The binder covers a patch of bacterial acetyl-coenzyme A synthetase where strands, short helices and loops meet. Hydrophobic side chains and glycines lie among polar and charged groups, so the surface offers both places to pack against and partners for hydrogen bonds and salt bridges.

Target sequence: MRIGTAEIYRQVERVDEVLESLVIGQNWPVGTYGDVRIVLFVRLRGELRLDEALIDKIKRQIRDNTTPRHVPARVVQVRDIPRTKSNKIVELAVRNLIHGDPVKNLSALANSEALEEYRQLRVDLERA

The starting design is a three-helix minibinder of 63 residues: SYEERMREYLRIIREAGPDDPRGEEAARRMLLLYIQAGPTPEAIRVYSEAWAEYRRLEAEAAQ

The two are predicted to dock like this:
């Protein structure tokens, strides 16, 4: 259960193209402590690719139906979302990766190979 | 600190009301502060307590 962000996930669930998602707070602007933006990572159905139209659809779904102020600043497609061997999403690991912080307990992940994509995405997320 | 900032946001909500623009912004900032901190056990505990109080204030305002 994702305390605090349940409303965002509830709205993203209504977007048929999205299989699963992960909400992460990114310190923003880069190097700024005390301010933050929302980054939404999405895994899409089949071979779908995230384009501007789908990004707008996701943002409108969240904006129009719950709390417009919580609209993600970035929506980013990923191939997989990290999980524990008990099938729980590991939000802290992803948060640490996009901030360049150490990730603990890597051996507890069922799909640790998923993390490499987030290390690569960090560069793009720091630019914009 | 995280806990002190969360209590300050709650104070603003109590004073302005959850429907006042200042109260609405404070409630938004509570979520952003939690998302920034990440889901550690301590961050979850503090946020959960603060969020429960915010929801109580919202319910009172909606009567």
């Amino acid at each position: 259960m994702r305390i605090g962000t349940a409303e965002i996930y509830r709205q993203v669930e209504r977007v048929d193209e999205v299989l699963e998602s992960l909400v992460i707070g990114q310190n923003w602007p880069v190097g700024t402590y005390g301010d933050v933006r929302i980054v939404l990572f999405v895994r899409l159905r089949g071979e779908l690719r995230l384009d501007e139209a789908l990004i707008d659809k996701i943002k409108r779904q969240i904006r129009d139906n719950t709390t417009p102020r919580h609209v993600p600043a970035r929506v980013v497609q990923v191939r997989d979302i990290p999980r524990t061997k008990s099938n729980k999403i590991v939000e802290l690991a992803v948060r640490n990766l996009i901030h360049g912080d150490p990730v603990k307990n890597l051996s507890a992940l069922a799909n640790s190979e998923a993390l490499e994509e987030y290390r690569q995405l960090r560069v793009d997320l720091e630019r914009a | 600190s995280y806990e002190e900032r969360m209590r300050e946001y709650l104070r603003i909500i109590r004073e302005a009301g959850p429907d006042d623009p200042r109260g609405e912004e404070a409630a938004r900032r509570m979520l952003l502060l939690y998302i920034q901190a990440g889901p550690t056990p301590e961050a979850i505990r503090v946020y959960s307590e603060a969020w429960a109080e915010y929801r109580r204030l919202e319910a009172e305002a909606a009567q």

All structures and outcomes here are computed rather than measured, and real binding may differ. Each mutant is made from, and compared with, the best design so far, called the template. Changes are always in the binder. The first template is the starting design, which has no reliable placement on the target.

## Mutant 1: positions 28 and 47

What happens when Arg28 changes to Glu and Tyr47 to Gly? The pair is predicted to impair binding. One change reverses a charge in helix 2, and the other replaces a ring in helix 3 with a residue that tends to destabilize helices. With no dependable pose before or after, either could be responsible.

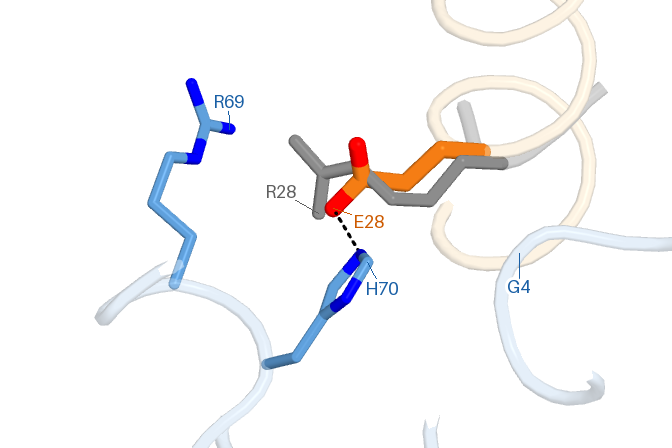
Arg28 to Glu with target Gly4, Arg69 and His70, the old binder overlaid on the new pose; close-ups show the old side chain in gray, the new in orange and target residues in blue. Throughout, dashed lines are the polar contacts of just the one model drawn; the text follows the consensus of the predictions, so the two can differ.

## Mutant 2: position 31

How does Leu31 to Arg, in helix 2, fare? It is computed to be unfavorable. The pose stays uncertain, but a long, charged side chain may be a poor substitute where leucine offers a hydrophobic surface.

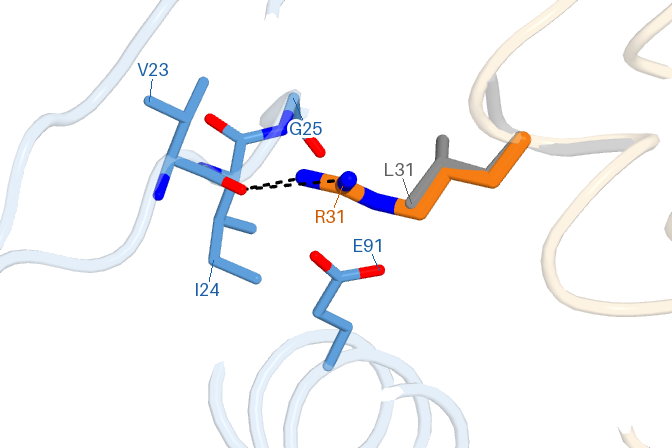
Leu31 to Arg, overlaid, with target Val23, Ile24, Gly25 and Glu91.

## Mutant 3: position 37

What does Ala37 to Gln do? The change is predicted to be tolerated. Helix 2 seems to have room here for a longer, polar side chain, though the binder still finds no definite position. The template keeps alanine.

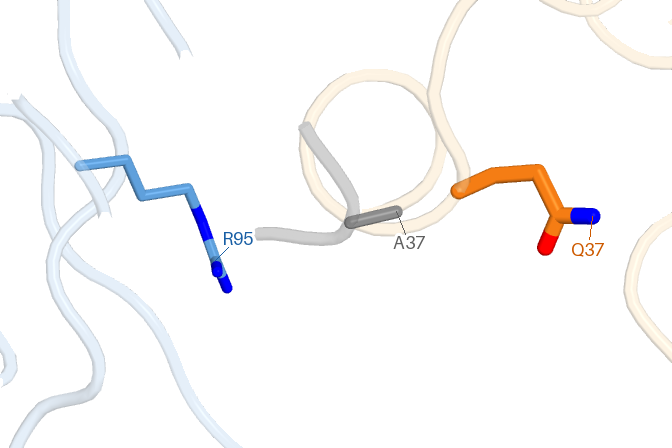
Ala37 to Gln, with target Arg95.

## Mutant 4: position 24

Does changing Glu24 to Asp matter? It is predicted to diminish binding. Aspartate keeps the charge but is one carbon shorter and less suited to a helix. That may cost helix 2 some stability, although there are no trustworthy contacts to explain the result.

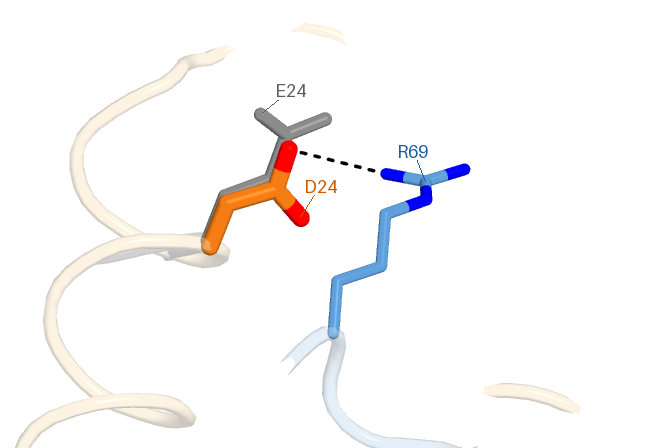
Glu24 to Asp, overlaid, with target Arg69.

## Mutant 5: position 32

What follows from Leu32 to Asn? The prediction is that it is damaging. Asparagine is similar in size, but polar and a poorer helix former. Lost hydrophobic surface on helix 2 is a plausible cause, which the unsettled pose cannot confirm.

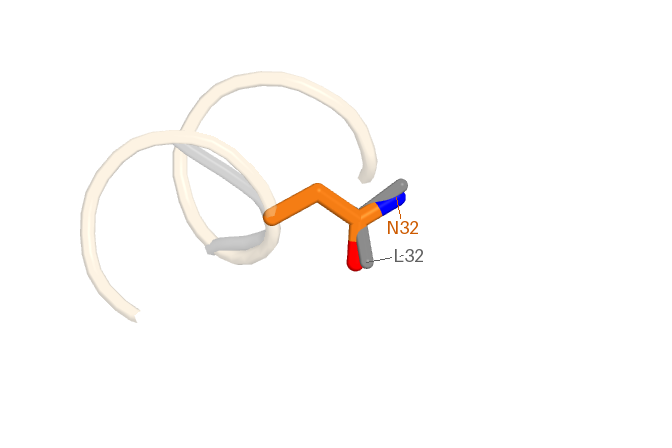
Leu32 to Asn, overlaid, with no target residue close enough to draw.

## Mutant 6: positions 5 and 31

How do Arg5 to Trp and Leu31 to Ile work together? The combination is computed to be unfavorable. Helix 1 trades a charge for a bulky ring, while position 31 stays hydrophobic but now branches next to the backbone. Docking remains doubtful, and the two effects cannot be separated.

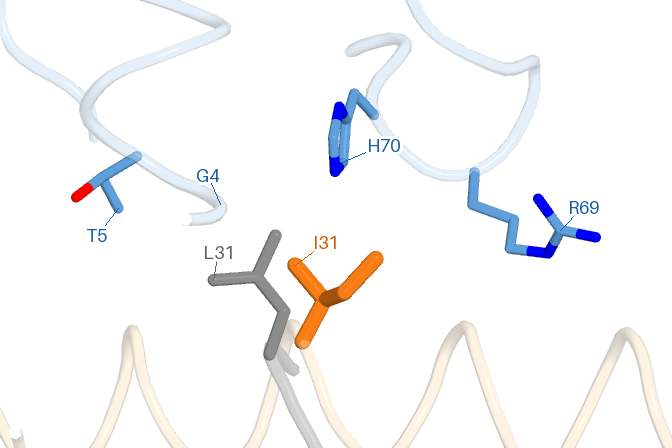
Leu31 to Ile, with target Gly4, Thr5, Arg69 and His70.

## Mutant 7: positions 24 and 44

What about Glu24 to His with Ile44 to Val? Together they are predicted to be neutral. Helix 2 loses a negative charge and helix 3 a single carbon, without settling the pose. Both changes may be mild, or they may offset each other. Neither is carried forward.

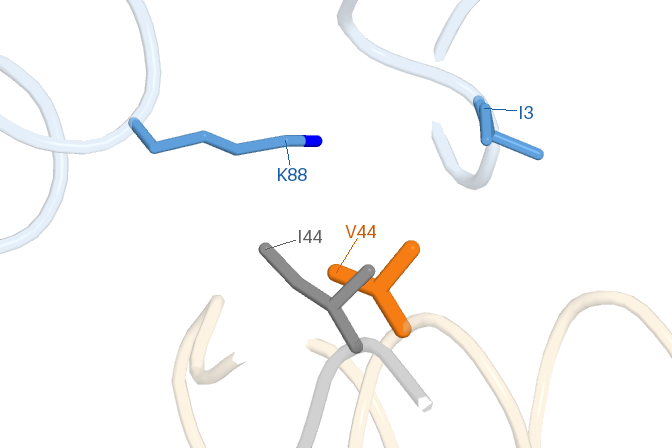
Ile44 to Val, with target Ile3 and Lys88.

## Mutant 8: position 37

What is the effect of Ala37 to Glu? Like glutamine, glutamate is predicted to be tolerated, and the placement stays unclear. Small, polar and acidic side chains all fare alike, suggesting that little depends on this position in the present template.

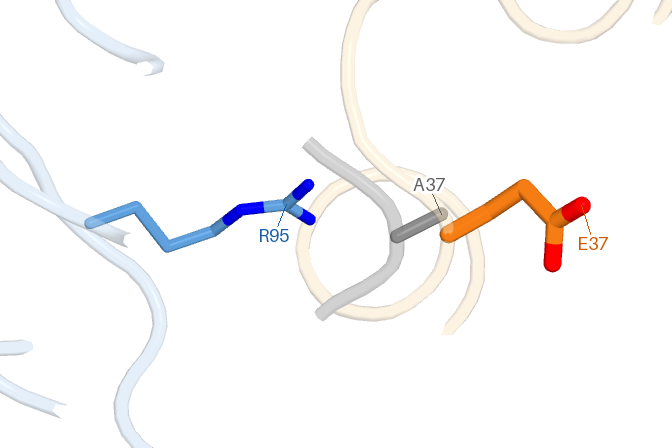
Ala37 to Glu, with target Arg95.

## Mutant 9: positions 24 and 31

Where do Glu24 to Tyr and Leu31 to Gly lead? They are predicted to impair binding. Glycine removes the hydrophobic side chain and may loosen helix 2, but the new tyrosine could also contribute. No firm contacts are available to decide.

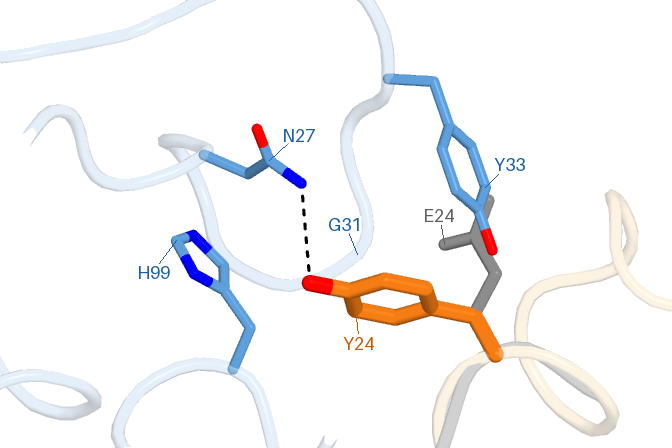
Glu24 to Tyr, overlaid, with target Asn27, Gly31, Tyr33 and His99.

## Mutant 10: position 24

How does the binder respond to Glu24 to Arg? Predicted binding is essentially unchanged, and the pose is still unresolved. Since reversing the charge costs less than shortening the side chain to aspartate, length or helix preference may matter more here than charge. Glutamate stays.

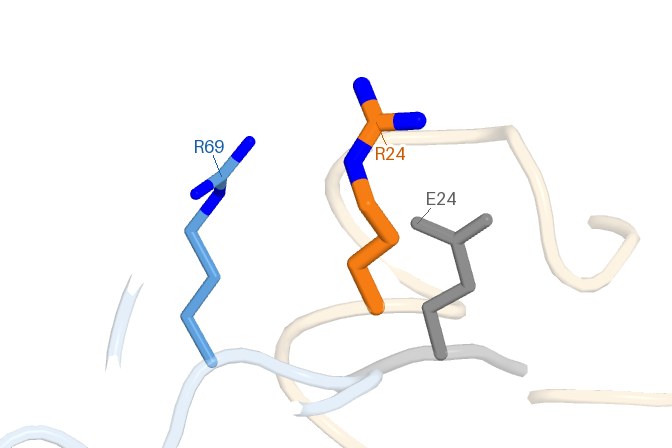
Glu24 to Arg, with target Arg69.

## Mutant 11: positions 25 and 32

What comes of Glu25 to Tyr with Leu32 to Ile? This mutant is computed to be unfavorable. Both new residues suit a helix somewhat less than those they replace, and isoleucine reshapes the hydrophobic surface of helix 2. Without a credible pose, neither can be singled out.

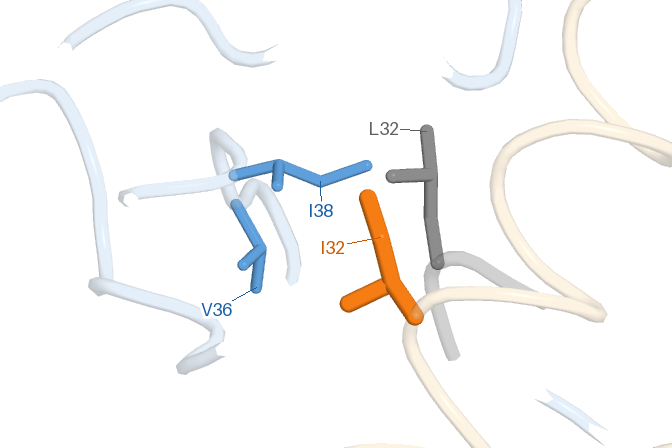
Leu32 to Ile, with target Val36 and Ile38.

## Mutant 12: positions 25 and 31

And Glu25 to Gln with Leu31 to Glu? These changes are predicted to be damaging. In effect, a negative charge moves along helix 2 onto a hydrophobic position. The placement is again unreliable, but the result fits a preference for leucine at 31, even though only arginine is tested there alone.

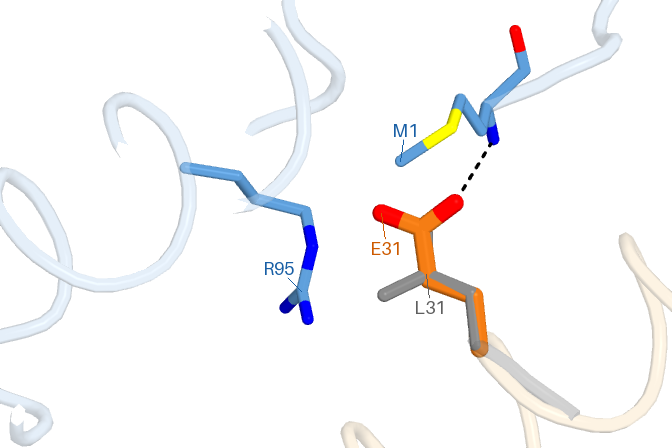
Leu31 to Glu, overlaid, with target Met1 and Arg95.

## Mutant 13: positions 5 and 29

What if Arg5 becomes Glu and Arg29 becomes Tyr? The two are predicted to diminish binding. Helices 1 and 2 each lose a positive charge, making the binder more acidic. No well-defined interface exists to show which change matters.

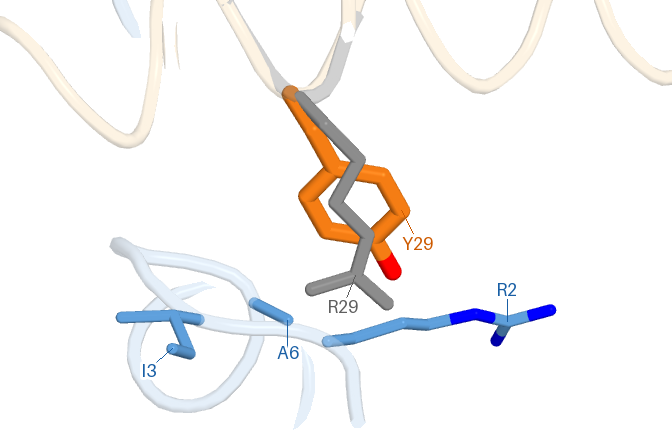
Arg29 to Tyr, overlaid, with target Arg2, Ile3 and Ala6.

## Mutant 14: positions 24 and 32

How does Glu24 to Gln combine with Leu32 to Asn? The result is computed to be unfavorable, with the pose still in doubt. Asn32 is already unfavorable alone, and removing the charge two turns away does not rescue it. The starting design remains the template.

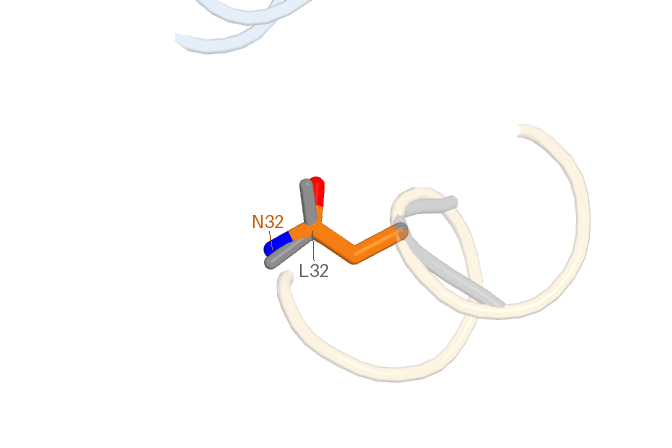
Leu32 to Asn, overlaid, with no target residue near enough to show.

## Mutant 15: positions 39 and 51

What do Pro39 to Tyr and Trp51 to Tyr bring? The pair is predicted to improve binding, and the binder now takes up a defined position. Tyr39, in the loop between helices 2 and 3, rests against the target's Arg2. Tyr51, in helix 3, just grazes the target's Glu7.

Replacing proline frees the loop backbone and adds a ring that can lie along an arginine side chain, while the smaller ring at 51 may let helix 3 fit more easily. Either or both could account for the gain, and both enter the template.

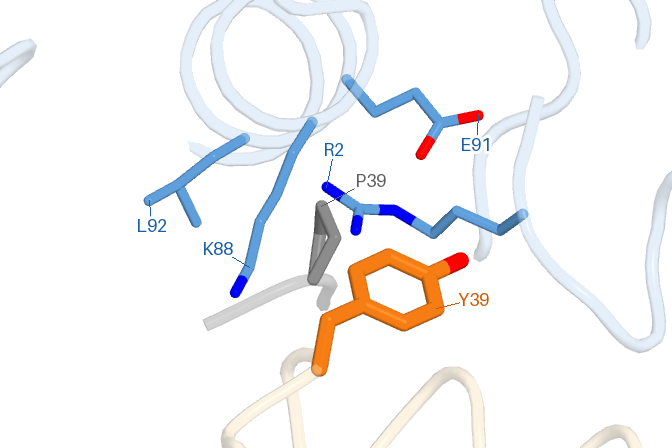
Pro39 to Tyr, with target Arg2, Lys88, Glu91 and Leu92.

## Mutant 16: position 35

What difference does Ile35 to Leu make? It is predicted to boost binding greatly. In the template, Ile35 of helix 2 leans on the target's helical Thr5. Leu35 instead meets Gly25 and Ile38 on the target's strands, and the binder's Tyr39 gains contacts with target Ile89 and Leu92.

The two side chains have the same atoms, but leucine branches one carbon farther from the backbone. That shape probably reaches into the space left by the target's glycine and lets the nearby loop seat more closely. Leu35 is carried forward.

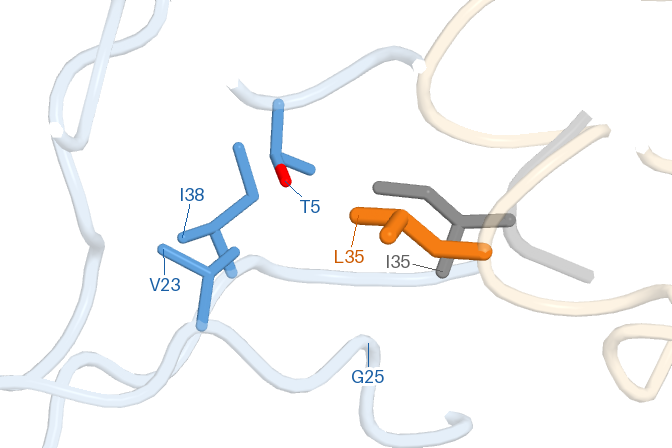
Ile35 to Leu, with target Thr5, Val23, Gly25 and Ile38.

## Mutant 17: positions 28 and 36

What happens with Arg28 to His and Gln36 to Leu, both in helix 2? They are predicted to be severely damaging. Arg28 lies against the target's Pro68 and His70, whereas the shorter His28 touches Arg69 instead. Gln36 hydrogen-bonds to target Asn27 and contacts Val36. Leu36 keeps the valine contact and adds target Gly34, but cannot form that bond.

The disturbance spreads. Binder Glu24 and Ala27 leave target Pro68, and binder Arg29 loses its salt bridge with target Asp35. Binder Glu25 gains one with target Arg69, but binder Arg55 comes near the like charge of target Arg10. The original pair probably helps hold helix 2 in register, though their shares are unknown. The template keeps both.

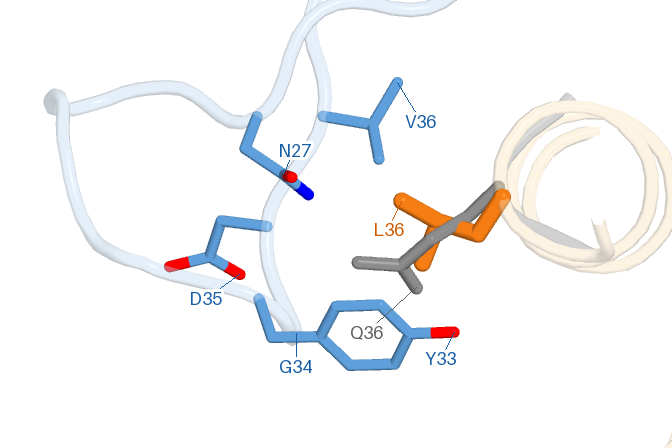
Gln36 to Leu, with target Asn27, Tyr33, Gly34, Asp35 and Val36.

## Mutant 18: position 34

How does Tyr34 to Ile, in helix 2, turn out? It is computed to be highly unfavorable. Tyr34 only brushes the target's Ile3, and Ile34 makes no lasting target contact. Meanwhile the binder's Tyr39 slips from target Ile89 and Leu92 to Lys88.

So light a direct contact hardly explains the size of the effect. The ring more likely supports the binder's own structure and helps position the loop bearing Tyr39. Tyr34 stays.

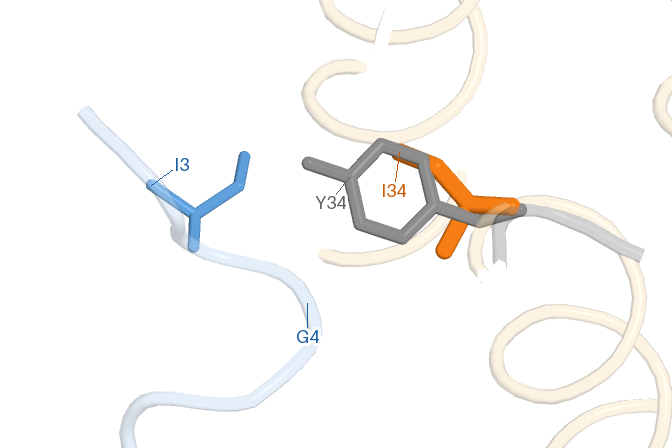
Tyr34 to Ile, with target Ile3 and Gly4.

## Mutant 19: positions 8 and 19

What results from Glu8 to Arg and Asp19 to Asn? The combination is predicted to be advantageous. Neither position, in helix 1 and the following loop respectively, steadily touches the target before or after. Elsewhere, binder Leu31 gains contact with target Thr5, and binder Tyr39 with target Arg95.

Removing two negative charges and adding a positive one may shift the binder's overall electrostatics or its internal interactions. The effect appears indirect and cannot be assigned to either change alone. Both are kept.

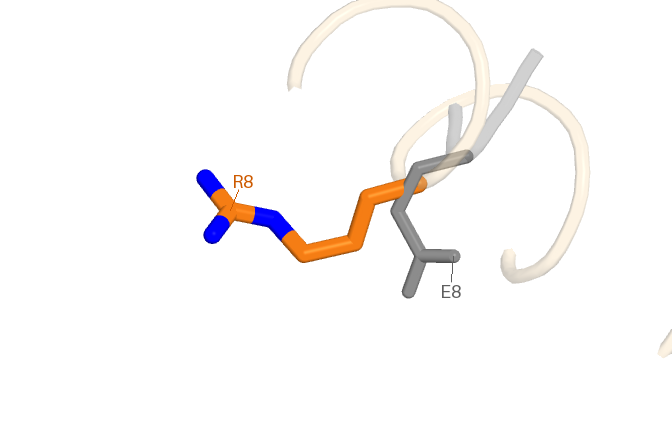
Glu8 to Arg, with no target residue within drawing range.

## What the target wants

Mutant 19 is the best design overall, with a confidently modelled interface and far better predicted binding than the start. It carries Glu8 to Arg, Asp19 to Asn, Ile35 to Leu, Pro39 to Tyr and Trp51 to Tyr.

Final sequence: SYEERMRRYLRIIREAGPNDPRGEEAARRMLLLYLQAGYTPEAIRVYSEAYAEYRRLEAEAAQ

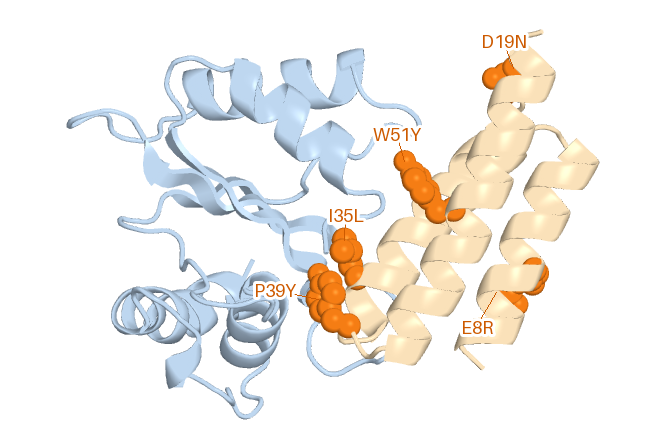
The final complex, with the target in pale blue, the binder in pale orange and side chains that differ from the start as orange spheres.

The predictions favor a row of leucines on helix 2. Leu31 covers the target's Gly4, Thr5 and His70, Leu32 its Val36 and Ile38, and Leu35 its Gly25. In the adjoining loop, they favor a broad ring, with Tyr39 spanning target Ile89, Glu91, Leu92 and Arg95.

Long polar side chains suit the borders. The binder's Gln36 hydrogen-bonds to target Asn27 and the backbone of Arg95, and its Arg28 lies along target Pro68 and His70. Binder Glu24, Arg29 and Arg55 form salt bridges with target Arg69, Asp35 and Glu7 respectively, although Glu24 appears replaceable in the starting design.

Helix 3 adds mostly aromatic packing, with Tyr47 and Tyr51 over the target's Ile3 and Gly4, Tyr54 on its Pro68, and Ile44 on its Met1. None of these is tested alone.

The predictions argue against arginine at binder position 31, asparagine at 32, aspartate at 24, isoleucine at 35, and histidine at 28 combined with leucine at 36. They also favor keeping the ring of Tyr34, which seems to support the interface while making little contact with the target itself.